How does a protein grip a helix whose surface mixes acidic, polar and oily side chains? Burying a charge or a hydroxyl strips away its water, so such groups usually need a partner, while hydrocarbon needs a close fit. That is the problem at this site on a DUF406 domain-containing protein from Vibrionaceae, where a helical face lies beside a loop and a strand. The binder is a nanobody of 126 residues.

Target sequence: MTIEKEEYQVCDACGVSAEMGFIIKENDDTADVKVFANGKDALEIELSNYLALAKEVNANYKVETTPVNADSTELTARIQFECSAEKLIFELRSRSLAK

Starting nanobody: QVQLVESGGALVQPGGSLRLSCAASGFTLDRYIFRWYRQAPGKEREWVAAIWWDAHLTTYEDSVKGRFTISRDDARNTVYLQMNSLKPEDTAVYYCAALYVYPNYRGADPSDYIHWGQGTQVTVSS

Predicted structure:
């Protein structure tokens, strides 16, 4: 895969800076999480365990979720980090949360 | 024990703005999801917005997206609901709620861990 120079990311967890001269594509830093539980409350409690882990990886993470209500059984979250290394760390550590 | 007190409800004209406050006391604030609910006369209570104490996630019911903003002030232990572009259908009693998120949740009914405020009346009328 050929990497074009365009944008650089710096993240504290990675230690990577713009002077390294490579480009991390925007979607390389986003983790997709699916949570299964019965109802909005249970879904959001389970999500919160993933968010606590995301904060440990990078306190500046961003997140978006699918809407959920009392009848929902699934929630999808997209958690954005500052670089692909942070995403990878999160994905490896979050395996213990999967049921 | 956790106590939640809402304030700021008022009568406002359509198109107006209002900011509700929910003051929390009786605990340390980590590990709660704070929510606003509302209940119009003759209707069931409906969820409006939520904010996690990590402050990176806010969620909104579709009819209020872009008009309402939930926020928090940790120094004052207070959660806010900024309501802009108010419509008559926003008329309701607004309730603050806090859901405790414990690290080893195991089968307990989550509704048993929800703390409720007493509510504050918002009326949007010409």
């Amino acid at each position: 895969m050929t990497i074009e120079k365009e944008e650089y990311q710096v993240c504290d967890a990675c230690g990577v800076s713009a002077e390294m001269g490579f480009i991390i594509k925007e979607n390389d830093d986003t983790a997709d999480v699916k949570v299964f539980a019965n109802g909005k409350d249970a879904l959001e409690i389970e999500l919160s365990n993933y968010l606590a882990l995301a904060k440990e990886v990078n306190a500046n993470y961003k997140v978006e979720t699918t809407p959920v209500n009392a009848d929902s059984t699934e929630l999808t979250a997209r958690i954005q980090f500052e670089c692909s290394a942070e995403k990878l760390i999160f994905e490896l550590r979050s395996r213990s949360l999967a049921k | 024990q956790v106590q939640l007190v809402e304030s700021g409800g008022a009568l406002v004209q359509p198109g107006g703005s209002l900011r509700l406050s929910c003051a929390a006391s009786g605990f340390t604030l980590d590990r709660y999801i704070f929510r606003w609910y509302r209940q119009a006369p003759g209707k069931e209570r409906e969820w409006v917005a939520a904010i996690w104490w990590d402050a990176h996630l806010t969620t909104y019911e579709d009819s209020v997206k872009g008009r309402f903003t939930i926020s928090r002030d940790d120094a004052r232990n207070t959660v806010y609901l900024q309501m802009n572009s108010l419509k008559p259908e926003d008329t309701a009693v607004y309730y603050c709620a806090a859901l405790y998120v414990y690290p080893n949740y195991r089968g307990a009914d989550p509704s048993d861990y929800i703390h409720w405020g007493q509510g504050t009346q918002v009326t949007v009328s010409s």

Nothing here is measured in a lab: every structure and every outcome is a computed prediction. Residues are numbered sequentially along each chain, not by an antibody scheme. Each round makes one replacement in the working design, meaning the best design so far. The replacements fall in the nanobody's three binding loops, CDR1, CDR2 and CDR3.

## Round 1: W52D

In CDR2, W52 rests against target E44 and L51 and hydrogen-bonds to target S48. Is W52D likely to reinforce the interaction?

Prediction: No, it likely undermines it.

The variant cannot be placed reliably on the target. Aspartate removes a broad ring and brings negative charge near target E44, and either could be costly.

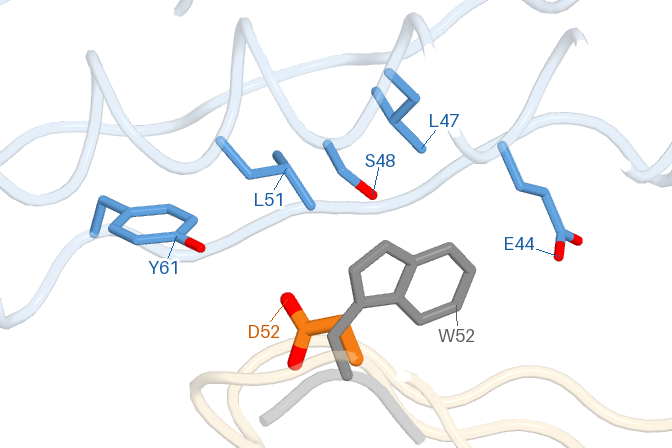
W52D laid onto the earlier pose, with the old side chain gray, the new one orange, and target E44, L47, S48, L51 and Y61 blue. The close-ups each come from a single predicted structure, whose polar contacts are dashed; the text goes by what most predictions agree on, which may be fewer bonds.

## Round 2: V101I

V101 in CDR3 sits against target I45 and S48. Does the V101I variant lose affinity?

Prediction: Yes, it is expected to lose affinity.

No dependable binding arrangement emerges. Isoleucine adds only one carbon, which suggests there is little spare room against the helix.

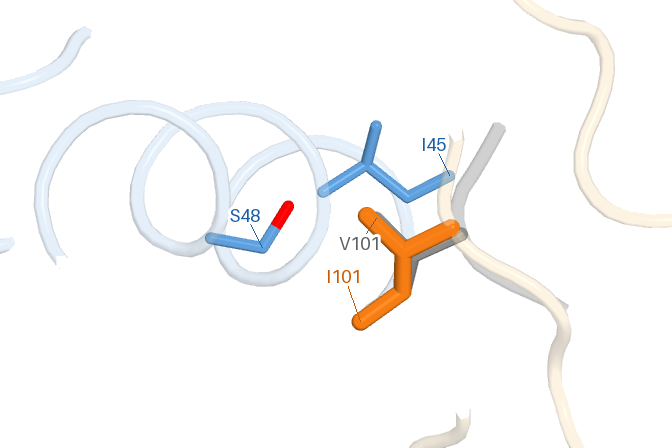
V101I beside target I45 and S48.

## Round 3: T59Y

T59 in CDR2 only grazes target T65. Is T59Y an improvement over the working design?

Prediction: No, it is a step backward in modelled binding.

The variant's position on the target is uncertain. A bulky aromatic ring may be hard to accommodate at this edge of the interface.

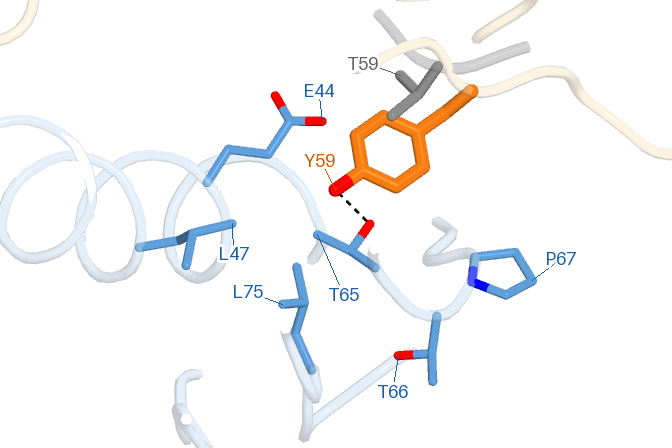
T59Y with target E44, L47, T65, T66, P67 and L75.

## Round 4: L57V

L57 in CDR2 touches L51 on the target's helix and V63 and T65 on its strand. Can you order L57V without worrying about losing binding?

Prediction: No, binding likely drops.

There is no trustworthy complex to inspect, but valine is shorter and may fail to reach the surface that leucine covers.

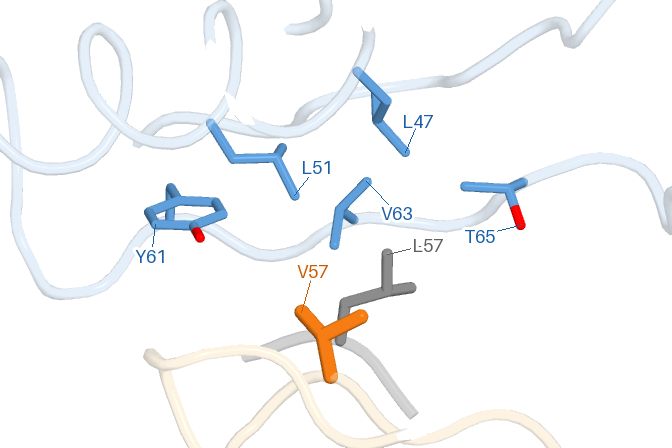
L57V among target L47, L51, Y61, V63 and T65.

## Round 5: V101L

The working design still has V101 against target I45 and S48. What is V101L likely to do to binding?

Prediction: Likely diminish it.

The nanobody finds no convincing placement. Leucine and isoleucine branch differently yet both fall short of valine, so their extra bulk is a plausible cause.

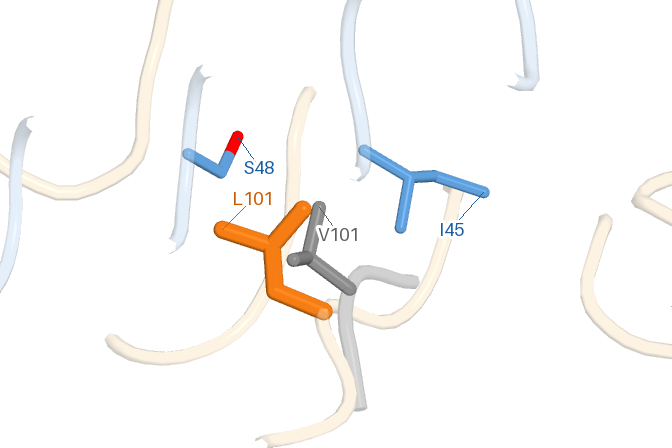
V101L next to target I45 and S48.

## Round 6: L57I

Binder L57 spans target L51, V63 and T65. Is the interaction likely to be reinforced by L57I?

Prediction: No, it is likely undermined.

The bound arrangement becomes doubtful. Isoleucine matches leucine in size but, like valine, branches next to the backbone, which suggests that shape matters here.

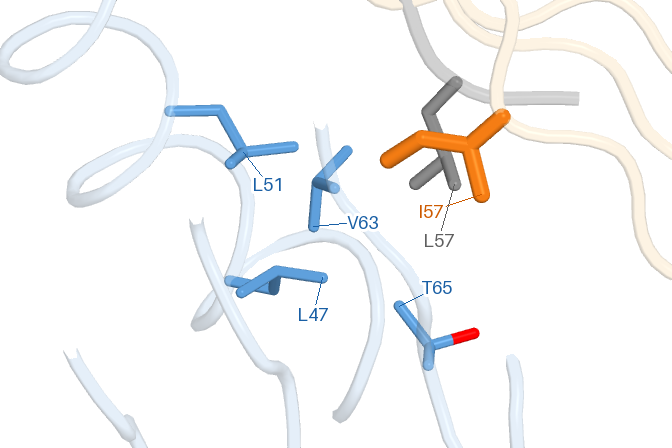
L57I with target L47, L51, V63 and T65.

## Round 7: D54E

D54 in CDR2 hydrogen-bonds to Y61 in the target's loop. Does the D54E variant lose affinity?

Prediction: Yes, computed affinity falls.

Its contacts cannot be read with confidence. The charge is unchanged, so the longer side chain may carry the carboxylate past its best position.

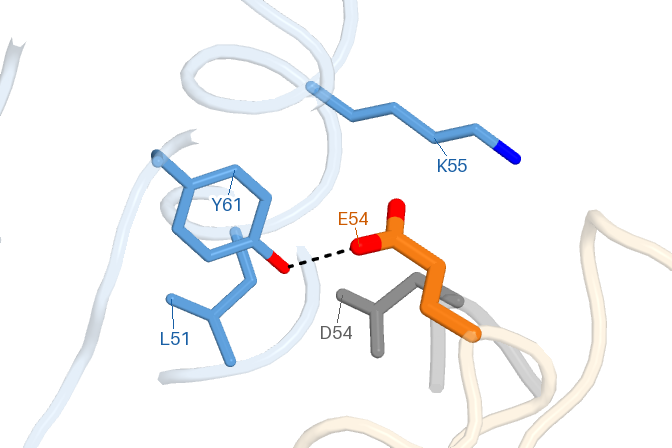
D54E near target L51, K55 and Y61.

## Round 8: Y102P

Y102 in CDR3 has no consistent contact with the target. Is Y102P an improvement over the working design?

Prediction: Yes, a large improvement in modelled binding.

P102 only brushes target I45 and N49. Elsewhere, binder Y105 gains contact with target E46, while binder H56 leaves target N60 and binder P110 leaves target I45. These shifts hardly explain so large a gain. Proline restricts the backbone and may hold CDR3 in a suitable shape, though removing tyrosine could also help. Y102P joins the working design.

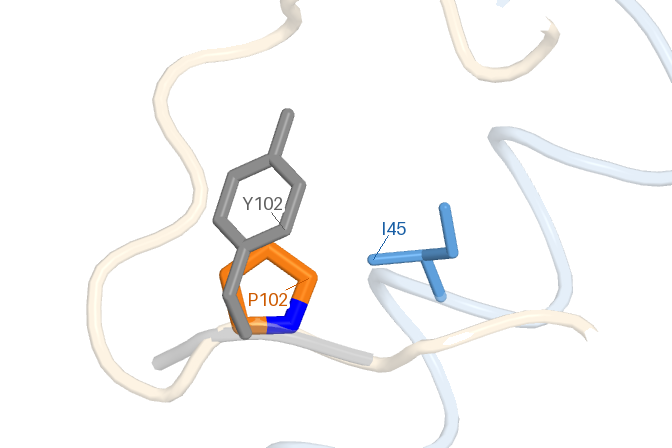
Y102P beside target I45.

## Round 9: W52F

Binder W52 still lies against target E44 and L51 and hydrogen-bonds to target S48. Can you order W52F without worrying about losing binding?

Prediction: No, binding is expected to drop.

F52 touches target E44, L47 and S48, and binder W53 picks up target A52. Phenylalanine lacks tryptophan's ring NH, however, and the lost hydrogen bond, perhaps along with the smaller ring, probably outweighs the new contacts.

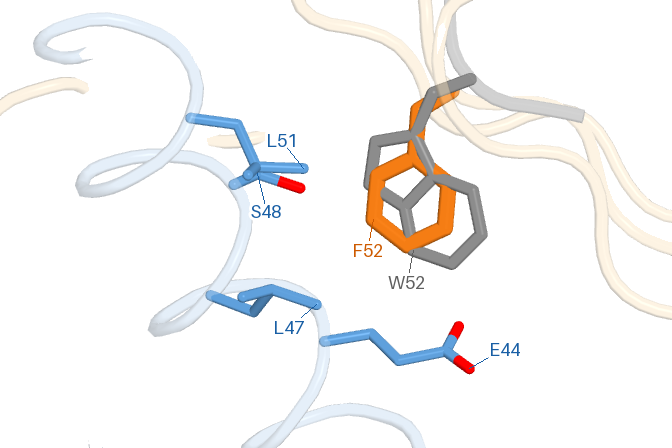
W52F with target E44, L47, S48 and L51.

## Round 10: H56P

H56 in CDR2 hydrogen-bonds to the backbone of target A59 and leans on target Y61. What is H56P likely to do to binding?

Prediction: Likely enhance it.

P56 keeps the contact with target Y61 but gives up the hydrogen bond. Binder D54 trades its hydrogen bond to target Y61 for a salt bridge with target K55, and binder A55 meets target L51. Binder W52 and W53 lose their packing against target L51 and S48, respectively. Proline may settle CDR2 into a shape that favors the new charge pair. H56P is carried forward alongside Y102P.

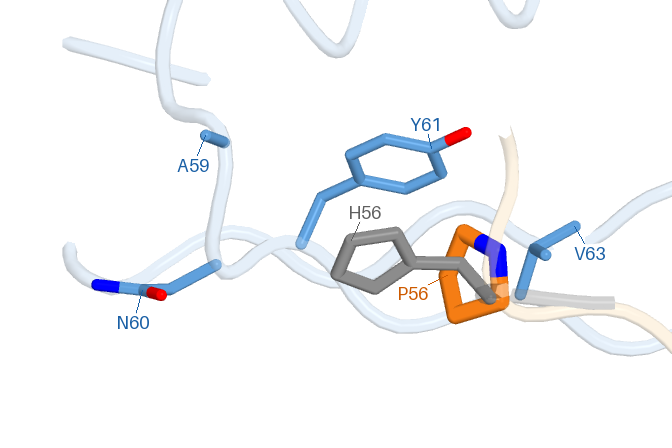
H56P beside target A59, N60, Y61 and V63.

## Round 11: L29P

L29 in CDR1 makes no lasting contact with the target. Is L29P likely to reinforce the interaction?

Prediction: No, it likely leaves it about as it is.

P29 does not engage the target either. Proline seems tolerated here without offering any benefit, and the working design keeps L29.

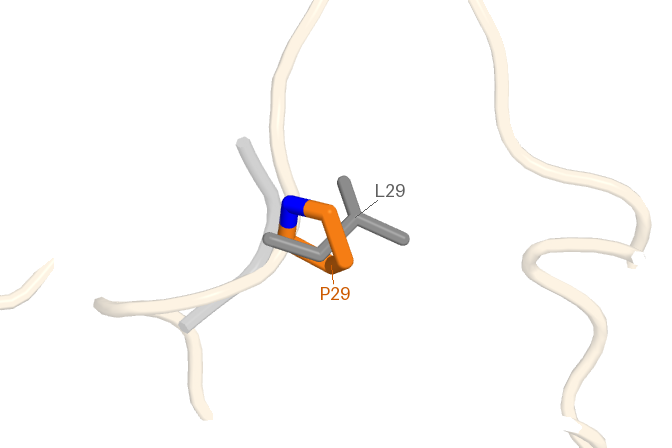
L29P, with no target residue close enough to be drawn.

## Round 12: L57I

With both new prolines in place, binder L57 contacts target V63 and T65. Does L57I lose affinity in this setting?

Prediction: Yes, a large loss of affinity is expected.

I57 touches the same target residues, so the contacts do not explain the drop. Branching next to the backbone may strain the loop or spoil the fit, which would agree with rounds 4 and 6.

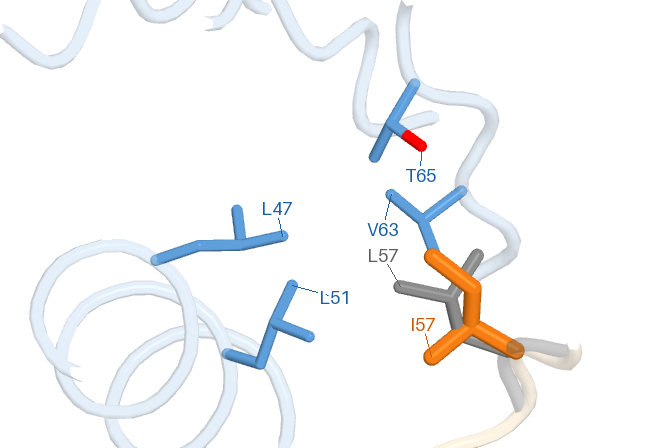
L57I among target L47, L51, V63 and T65.

## Round 13: P110V

P110 in CDR3 lies against target D41 and A42. Is P110V an improvement over the working design?

Prediction: No, its modelled binding is on par.

V110 keeps target D41 and exchanges target A42 for I45. One small nonpolar contact appears to stand in for another, and P110 stays.

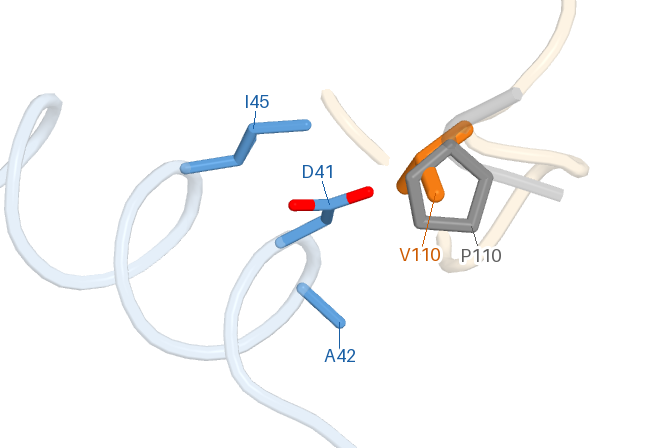
P110V near target D41, A42 and I45.

## Round 14: P56L

Binder P56 rests on target Y61. Can you order P56L without worrying about losing binding?

Prediction: No, binding likely drops.

L56 touches target N60 and Y61, and the neighboring changes of round 10 reverse. Binder W52 and W53 regain target L51 and S48, binder A55 leaves target L51, and binder D54 returns from target K55 to Y61. Histidine and leucine thus share a less favored arrangement, supporting the idea that proline acts through loop shape.

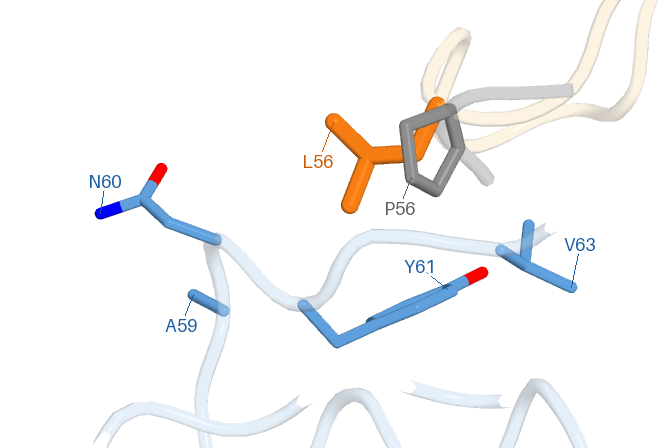
P56L with target A59, N60, Y61 and V63.

## Round 15: R35Q

R35 in CDR1 forms salt bridges with target D41 and E44. What is R35Q likely to do to binding?

Prediction: Likely diminish it severely.

No reliable complex is obtained. Glutamine is shorter and neutral, so it probably leaves both target acids without a compensating charge.

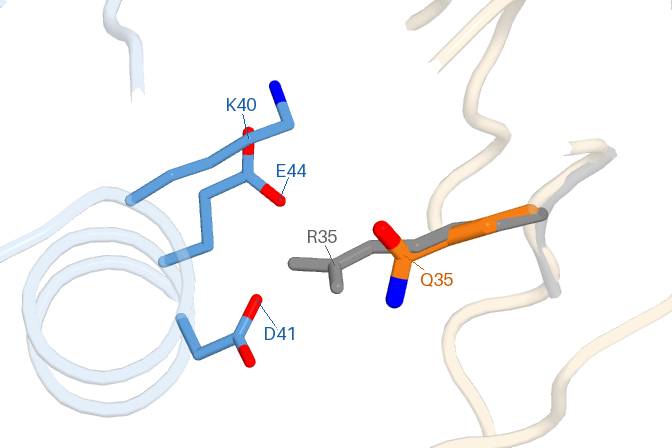
R35Q laid onto the earlier pose, beside target K40, D41 and E44.

## Round 16: L57Y

Binder L57 covers V63 and T65 on the target's strand. Is the interaction likely to be reinforced by L57Y?

Prediction: No, it is likely undermined.

Y57 keeps those contacts, reaches target L47 and L51, and hydrogen-bonds to target T65. Meanwhile, the backbone of binder P102 loses a hydrogen bond that the working design makes to target N49. The larger ring may nudge the nanobody out of position, gaining local contacts at a cost to CDR3.

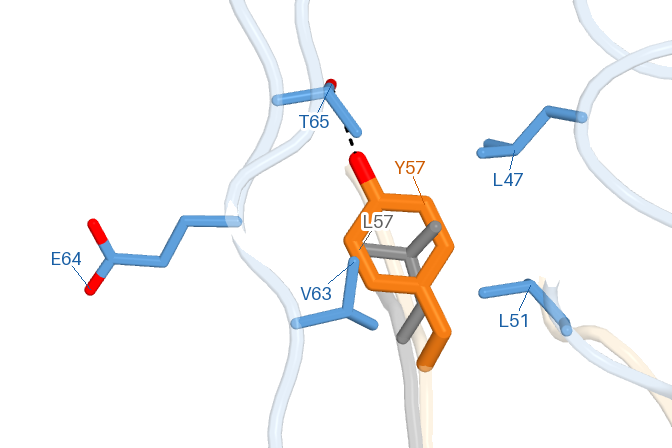
L57Y among target L47, L51, V63, E64 and T65.

## Round 17: W52I

Binder W52 lies against target E44 and hydrogen-bonds to target S48. Does the W52I variant lose affinity?

Prediction: Yes, computed affinity falls sharply.

The variant has no well-defined place on the target. Isoleucine offers neither a flat ring nor a side-chain hydrogen-bond donor, and the three replacements tried here suggest that tryptophan's combination is valuable.

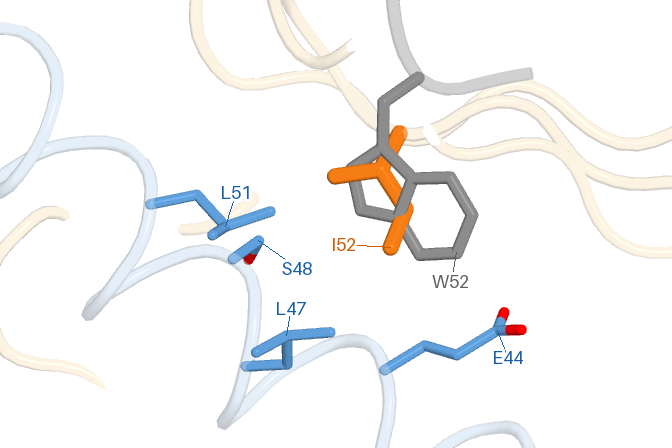
W52I with target E44, L47, S48 and L51.

## What the predictions favor

The best design overall is Y102P+H56P. It is predicted to bind far better than the starting nanobody, and its interface is modelled with confidence.

Final nanobody: QVQLVESGGALVQPGGSLRLSCAASGFTLDRYIFRWYRQAPGKEREWVAAIWWDAPLTTYEDSVKGRFTISRDDARNTVYLQMNSLKPEDTAVYYCAALYVPPNYRGADPSDYIHWGQGTQVTVSS

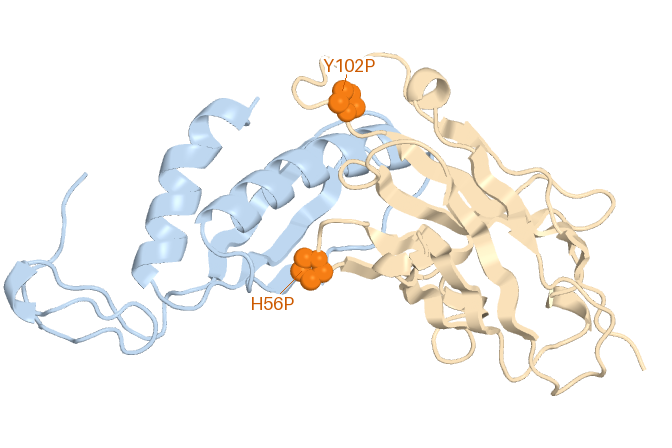
The whole final complex, with the target pale blue, the binder pale orange, and the side chains that differ from the start as orange spheres.

Along the target's helix, the predictions favor a partner for the charged and polar groups. Binder R35 supplies a positive charge for target D41 and E44, and binder W52 supplies a broad ring against target E44 and a hydrogen bond to target S48. Binder D54 pairs with target K55, and aspartate is preferred to glutamate there, at least in the starting design.

The nonpolar contacts appear to depend on exact shape. The predictions favor valine at binder position 101 against target I45 and S48, and leucine at binder position 57 against target V63 and T65. Binder L99 and Y105 also cover target I45, though neither is tested, and binder position 110 accepts either proline or valine.

The predicted gains come from proline at binder positions 56 and 102, probably because it shapes the loops that present these contacts. The same residue at binder position 29 brings no gain. In the binder, the predictions argue against neutralizing R35, shrinking W52, enlarging V101 or T59, and exchanging L57 for a β-branched or aromatic side chain, even one that touches more of the target.